# Nanobody mutations against TrpR YerC/YecD

The target was TrpR YerC/YecD from the Microgenomates group, possibly a single domain of the protein.

Target sequence: MQVSKRQVNPNLKKQIYQLLYQVLADIRSKKEAKTFLNEVLTEAELEMLAKRLGAAYYLDKGRSYSNIKTNLKLSSATISSVAEQMKKGKGFEIALNKIRAEEWASKWAEKITKGFKGKK

Starting nanobody: QVQLVESGGGLVQAGGSLRLSCAASGRTFSIYVMGWFRRAPGKEREFVATILWSSGNTFYTDSVKGRFTISRDHAKNTVSLQMNSLRPEDTAVYYCAALAVYFTGGKLQPTEYWGQGTRVTVSA

Predicted starting complex, target first:
């Protein structure tokens, strides 16, 4: 998968990227996100997005490149690219924080079901 | 900051039904769990039901399984509790609760928000 070599008009390019960002920001549920991603992206586009996020997730958990390469069927170059972007930027941090919050909330709900203790 | 407002409480005969509703406002994008707790006269607040906001997975205390159903509406930022086959022992003030998660300095900061409660009375 690669970016087209044929350039879009700069103003139109800006507009369609802004539409994409706004749509993503307005999605409110996992079901809505699943429908959007599965029906709008090709299988290959969705798979690569999911594998890049998966690589970031497992790197954050301390898994080795060898383990990630084998399990996600990614090249070492792709895993290195994800690791570098995790150091340089904030995109994967945003995603990982949401994943951490969901994992924490799930564990909290399980604990509450076993026995609520009023801590306040 | 998140605000929670309950509604739907009242007086009902044993065997009857009530539907509680809780509307969340403010920084609702940070909410990961919503639920219901209750406090009967002279007792401590106890867990009734929760729902994970994204997945929709639900959890219930044993005494209400099969009788109560928790649901959520993403568009309205509401959680509801359908209470069927009510018993006098279900009499309590019912509180809506939300668990929000924030990140401060890279650290996960869970915060609990509570409504003021809605009274449910089940007469014999």
């Amino acid at each position: 998968m690669q970016v087209s070599k044929r350039q879009v008009n700069p103003n139109l390019k800006k507009q369609i990227y802004q539409l994409l960002y706004q749509v993503l920001a307005d999605i409110r549920s996992k079901k809505e996100a699943k429908t959007f991603l599965n029906e709008v992206l090709t299988e290959a586009e969705l798979e690569m997005l999911a594998k890049r996020l998966g690589a970031a997730y497992y790197l954050d958990k301390g898994r080795s490149y060898s383990n990630i390469k084998t399990n996600l069927k990614l090249s070492s170059a792709t895993i290195s690219s994800v690791a570098e972007q995790m150091k340089k930027g904030k995109g994967f941090e945003i995603a990982l924080n949401k994943i951490r919050a969901e994992e924490w909330a799930s564990k909290w709900a399980e604990k509450i079901t076993k026995g609520f203790k009023g801590k306040k | 900051q998140v605000q929670l407002v309950e509604s739907g409480g009242g007086l009902v005969q044993a065997g009857g039904s009530l539907r509680l509703s809780c509307a969340a406002s403010g920084r609702t994008f940070s909410i990961y769990v919503m639920g219901w707790f209750r406090r009967a006269p002279g007792k401590e607040r106890e867990f009734v039901a929760t729902i994970l906001w994204s997945s929709g997975n639900t959890f219930y205390t044993d005494s209400v399984k099969g009788r109560f159903t928790i649901s959520r509406d993403h568009a309205k930022n509401t959680v509801s509790l359908q209470m069927n086959s009510l018993r006098p022992e279900d009499t309590a003030v019912y509180y809506c609760a939300a668990l929000a998660v924030y990140f401060t300095g890279g650290k996960l900061q869970p915060t609990e928000y509570w409504g003021q409660g809605t009274r449910v009375t089940v007469s014999a």

The site was mostly helical, spanning target N97 to T113, with R28 to K30 and the loop from F116 to K120 at its edges. Numbering runs sequentially along each chain and follows no antibody scheme. Nothing was measured; all structures and outcomes were computed. Each round was built on the best design so far, the baseline, and compared with it.

## Round 1: S54H

S54H, in CDR2, was predicted to help binding. Histidine, like serine, only grazed target K30 and E102, and binder H74 lost its hydrogen bond to the target R28 backbone, so the contacts did not explain the gain. S54H entered the baseline.

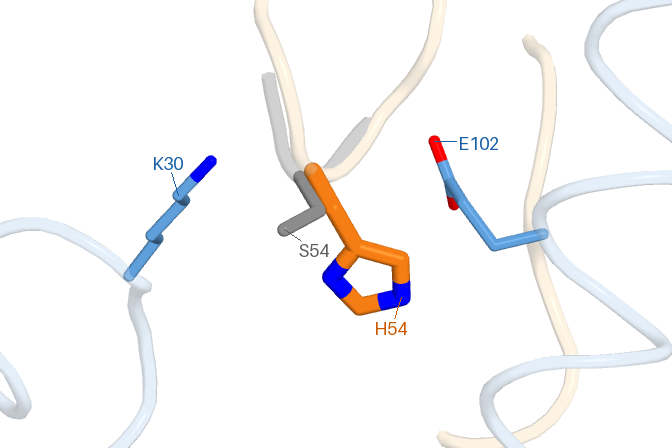
S54H beside target K30 and E102, with the old side chain gray, the new one orange and target residues blue. Throughout, dashed lines are the polar contacts of just the one model drawn; a bond that most other predictions lack is treated as absent in the text.

## Round 2: Y32R and P110N

After Y32R and P110N, the binder showed a gain in predicted affinity. In CDR1, arginine kept tyrosine's contacts with target A101 and E102, reached A105 and formed a salt bridge with E102. In CDR3, asparagine lay against target W104 as proline had. Binder V101 replaced L99 against that tryptophan, and binder R45 lost a backbone hydrogen bond to target G118. The salt bridge was a plausible cause, though neither mutation was tested alone. Both were kept.

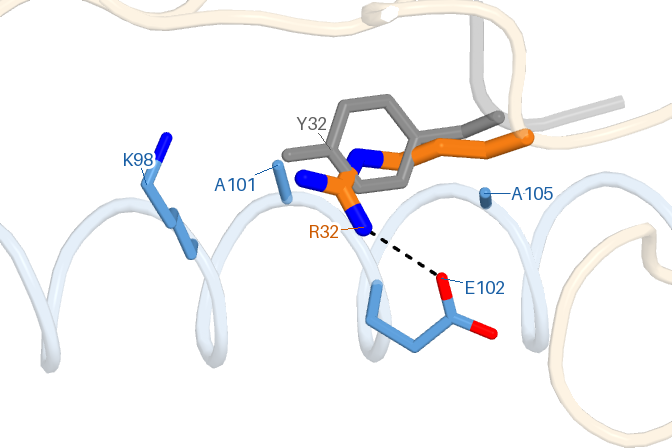
Y32R with target K98, A101, E102 and A105.

## Round 3: H54I and S55K

My read on H54I with S55K: probably no real difference in predicted affinity. Histidine rested on target E102 in this baseline, whereas isoleucine only brushed E102 and K30. Lysine reached E102 without forming a salt bridge, so CDR2 may simply have traded one contact for another. The baseline stood.

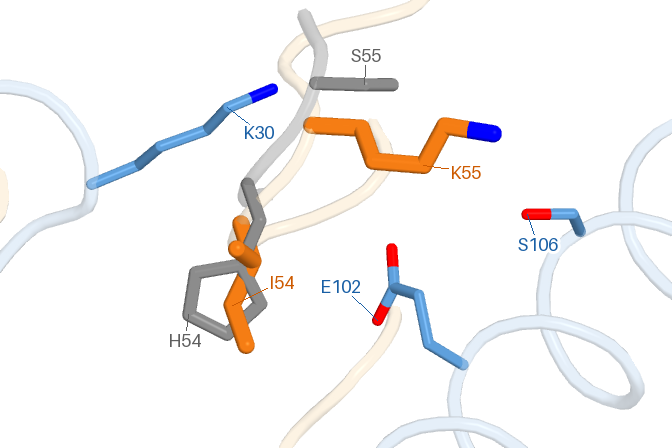
H54I and S55K with target K30, E102 and S106.

## Round 4: V101F and L108I

The CDR3 pair V101F and L108I was predicted to hurt binding. Phenylalanine kept target W104 but exchanged A101 for A105 and W108, while isoleucine touched A101 as well as W104. Binder N110 lost W104. The added bulk and altered branching may have disturbed the loop's fit around that ring. Both were dropped.

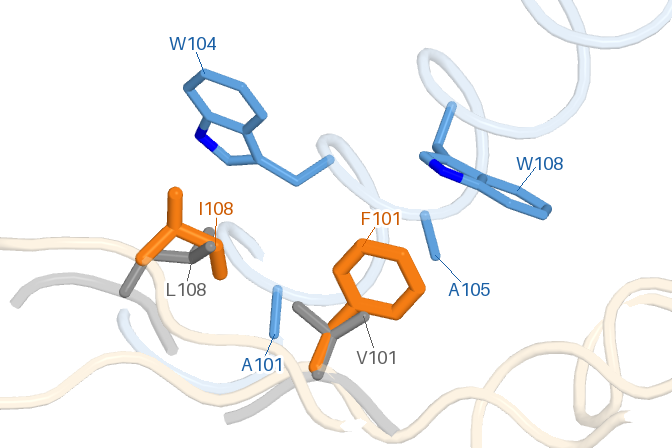
V101F and L108I with target A101, W104, A105 and W108.

## Round 5: F103D

After F103D, predicted affinity fell below the baseline. The CDR3 phenylalanine had covered target N97, R100 and A101; aspartate reached only N97, with a hydrogen bond. Binder L108 picked up R100 and A101, but binder R32 lost its packing against target E102. The hydrogen bond apparently could not replace the ring's broad surface, and F103 stayed.

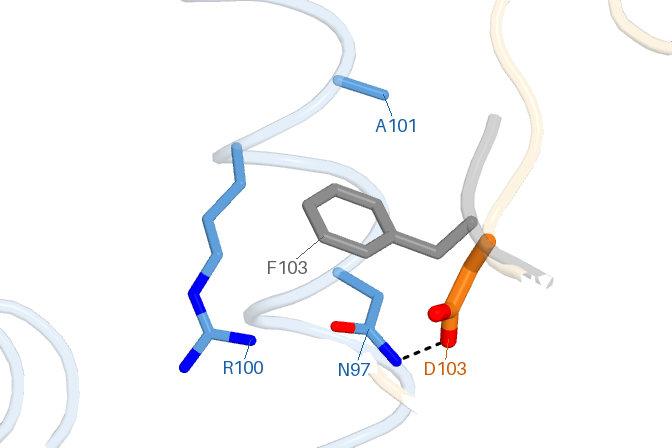
F103D with target N97, R100 and A101.

## Round 6: L52G and E112D

My read on L52G with E112D: probably a large loss in predicted affinity. Glycine removed the CDR2 leucine's contact with target S106. In CDR3, aspartate swapped packing against target F116 for a salt bridge with K119. Binder V33 also lost target W108. A gap left by leucine could explain the drop, but the mutations were not separated. Neither was kept.

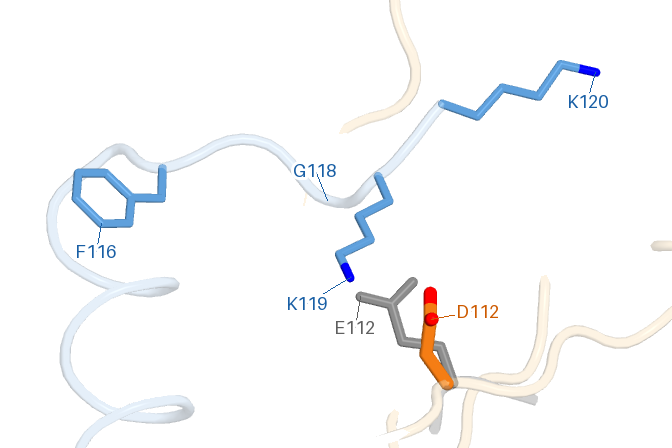
E112D with target F116, G118, K119 and K120.

## Round 7: F59N

F59N was predicted to leave binding unchanged. The CDR2 ring had lain across target A109 and E110, and asparagine met T113 instead. This suggested that the position did not need an aromatic side chain. The baseline kept F59.

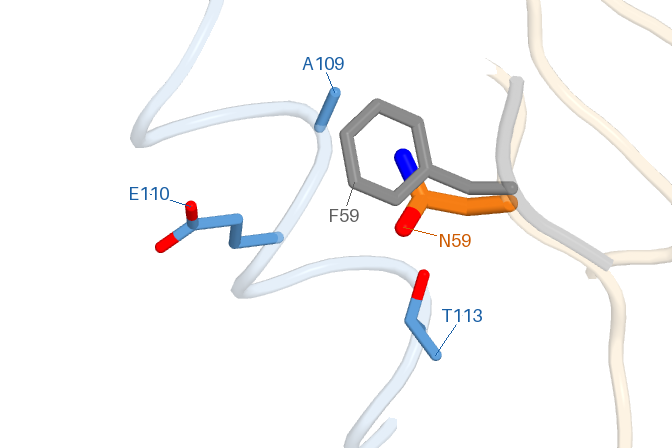
F59N with target A109, E110 and T113.

## Round 8: H54I

After H54I alone, the binder matched the baseline in computed affinity. Isoleucine contacted target K30 in addition to E102, but the extra packing brought no clear benefit. It was not adopted in this round.

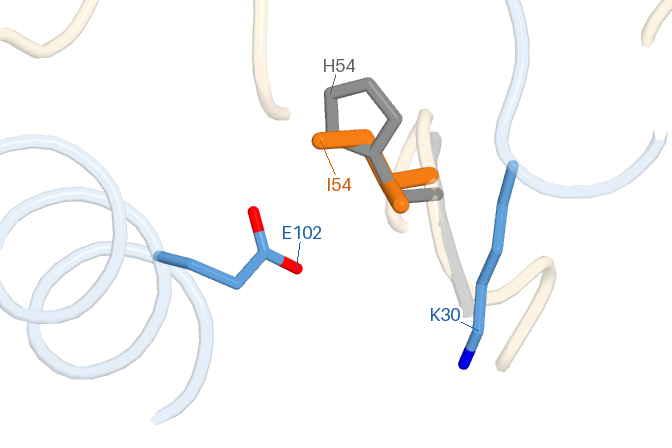
H54I with target K30 and E102.

## Round 9: R32V and L52N

My read on R32V with L52N: probably a large loss in predicted affinity. The variant could not be placed reliably on the target, so its contacts were unknown. Valine could not supply arginine's salt bridge to target E102, and asparagine put a polar group where leucine had met target S106. Either might have been responsible, and both were discarded.

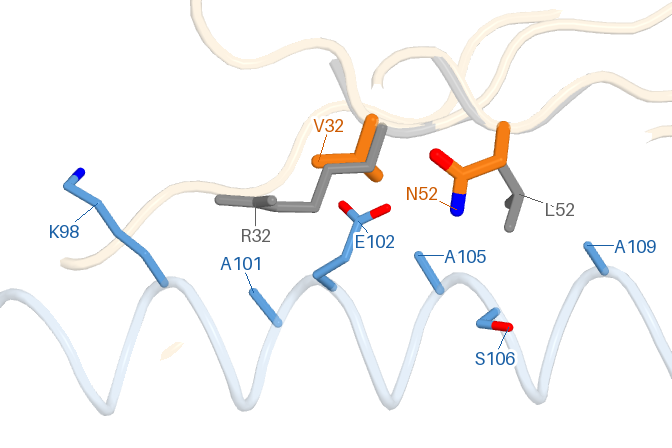
R32V and L52N laid onto the earlier design's pose, with target K98, A101, E102, A105, S106 and A109.

## Round 10: H54I and E112I

Together, H54I and E112I were predicted to help binding. Binder I54 again met target K30 and E102. At binder position 112, glutamate had touched target F116, whereas isoleucine settled against W108. Binder L99 gained target W104 and A105, while binder F103 lost A101. Since H54I alone had been neutral on the same baseline, E112I likely made the difference, perhaps because a nonpolar side chain suited this aromatic patch better than a charged one. Both entered the baseline.

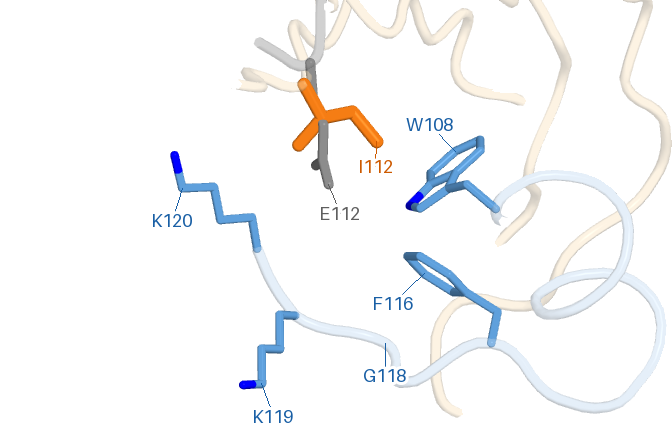
E112I with target W108, F116, G118, K119 and K120.

## Round 11: F103Y

After F103Y, modelled affinity stayed level with the baseline. Both rings rested on target N97 and R100, so the hydroxyl seemed tolerated without adding anything. F103 was retained.

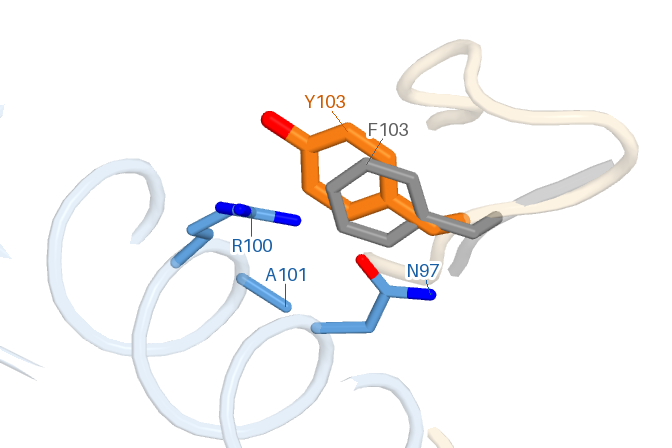
F103Y with target N97, R100 and A101.

## Round 12: S55G and L99K

My read on S55G with L99K: probably no real change in predicted binding. Serine had only skimmed target E102, while glycine made a backbone hydrogen bond to it. Lysine kept target W104 and W108, presumably through its hydrocarbon stem, but lost A105. Small gains and losses may have cancelled. Neither was carried forward.

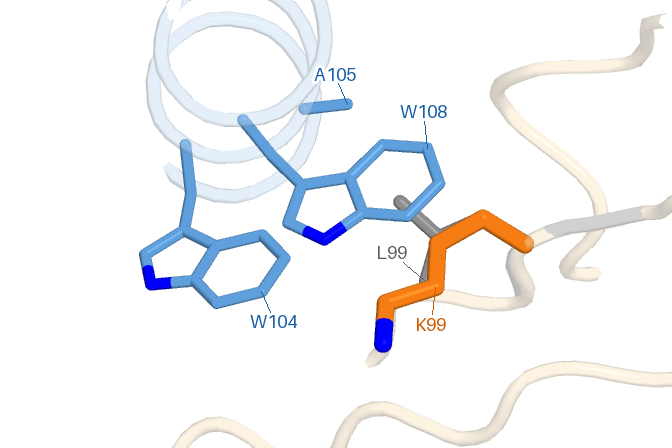
L99K with target W104, A105 and W108.

## Round 13: I54S and N110P

I54S and N110P, both returns to starting residues, were predicted to hurt binding. Serine scarcely reached target K30 and E102, where isoleucine had packed. Proline still touched target W104, but binder V101 no longer did. Thinner packing at either spot could have accounted for the loss. The baseline stood.

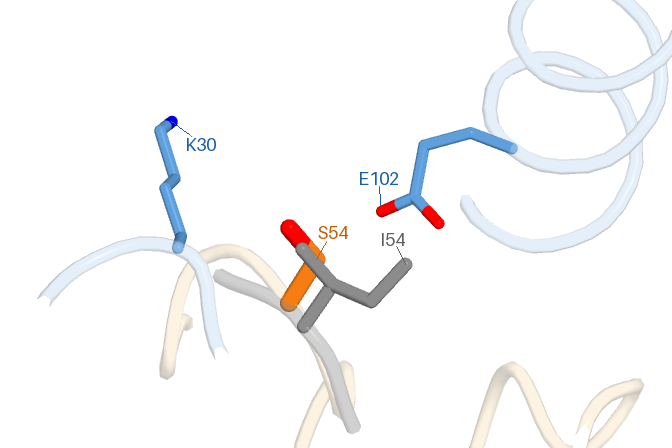
I54S with target K30 and E102.

## Round 14: V33W

After V33W, the binder showed a large loss in predicted affinity. Tryptophan touched target A105 and W108 just as the CDR1 valine had, so the contacts alone gave no explanation. The much larger ring may have been crowded against the helix. V33 stayed.

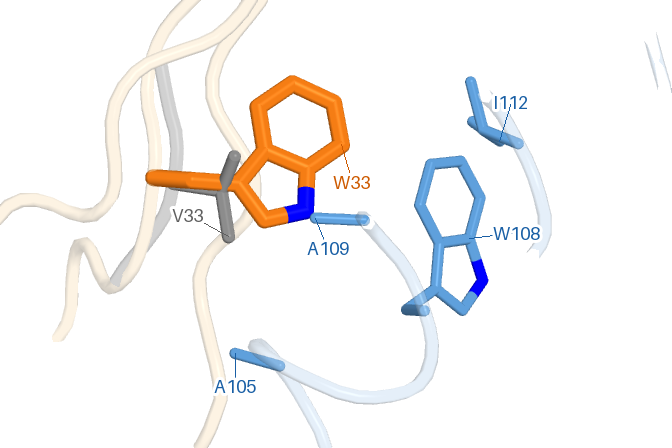
V33W with target A105, W108, A109 and I112.

## Round 15: L108D

My read on L108D: probably a large drop in predicted affinity. Aspartate remained against target W104, where shielding a charge from water was likely costly compared with burying leucine. Among other shifts, binder R32 came near the similarly charged target K98, and binder I54 and L99 lost target K30 and A105, respectively. The mutation was rejected.

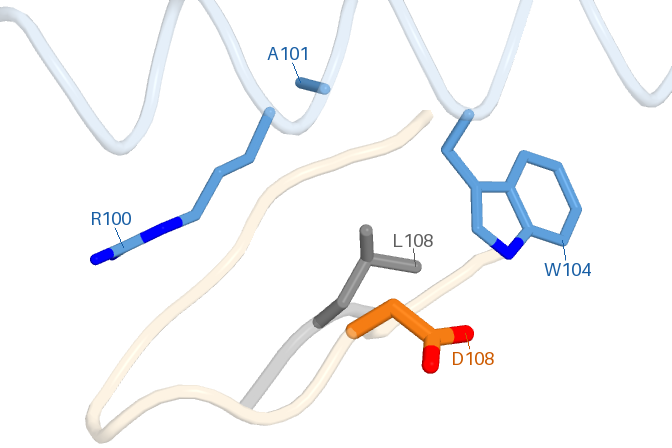
L108D with target R100, A101 and W104.

## Round 16: I112M

Binder I112M was predicted to make no real difference to binding. Methionine kept isoleucine's contact with target W108, although binder L99 lost W104 and A105 and binder F103 regained A101. Either nonpolar side chain appeared to serve, and isoleucine stayed.

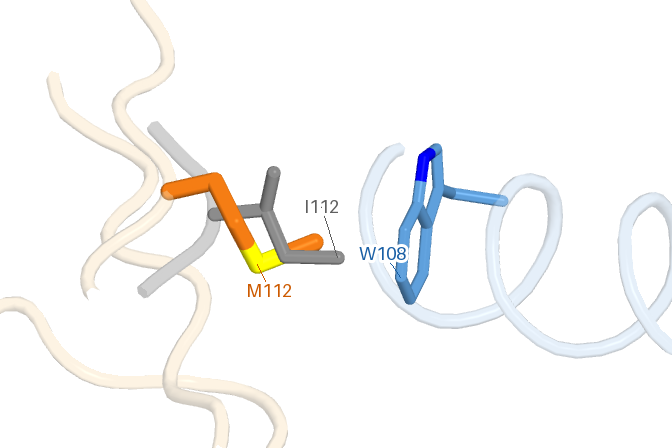
Binder I112M with target W108.

## Round 17: L108Q

After L108Q, computed affinity was lower than the baseline's. Glutamine still touched target W104, binder F103 shifted from target R100 to A101, and binder R32 again approached target K98. The loss was milder than with aspartate, consistent with a nonpolar contact that tolerated a neutral amide better than a charge. L108 stayed.

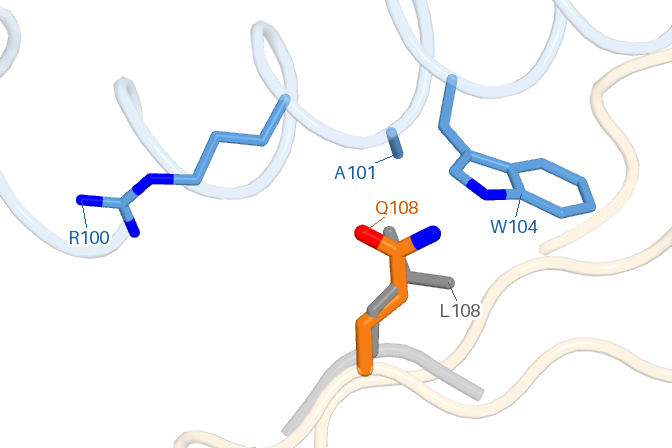
L108Q with target R100, A101 and W104.

## Final design: Y32R, S54I, P110N and E112I

The best design came from round 10. It was predicted to bind far better than the start, and its interface was modelled with confidence.

Final sequence: QVQLVESGGGLVQAGGSLRLSCAASGRTFSIRVMGWFRRAPGKEREFVATILWISGNTFYTDSVKGRFTISRDHAKNTVSLQMNSLRPEDTAVYYCAALAVYFTGGKLQNTIYWGQGTRVTVSA

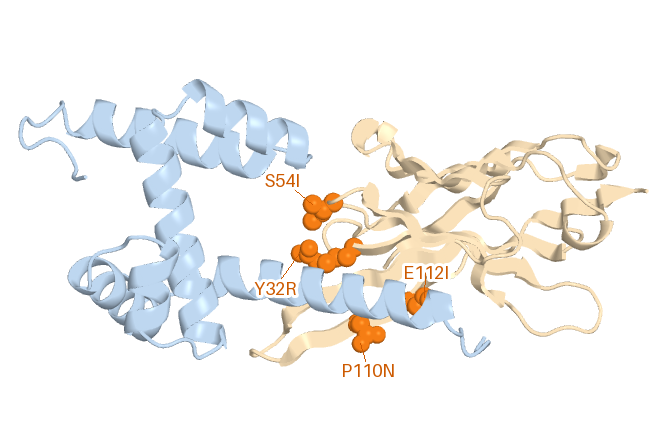
The final complex, with the target pale blue, the binder pale orange and side chains that differ from the start as orange spheres.

## What the target wanted

The predictions favored nonpolar packing along the helical face formed by target A101, W104, A105 and W108. On the binder, that meant a small valine at 33, leucine at 108, and isoleucine or methionine at 112. Binder L99, V101 and N110 completed this patch, and phenylalanine or tyrosine at 103 covered target N97 and R100.

Around target E102 and S106, the favored design had binder R32 for a salt bridge and L52 and I54 for packing, although the support for these came from paired mutations. Binder framework residues F37, F47 and W114 covered the region from target I112 to K120 but were never varied. Binder position 59 tolerated asparagine.

The predictions disfavored bulk at binder position 33, aspartate at 103, polar or acidic residues at 108, and V101F combined with L108I. Both pairs that replaced L52 brought large predicted losses. A new hydrogen bond or salt bridge did not rescue the variants that gave up the packing of F103 or L52.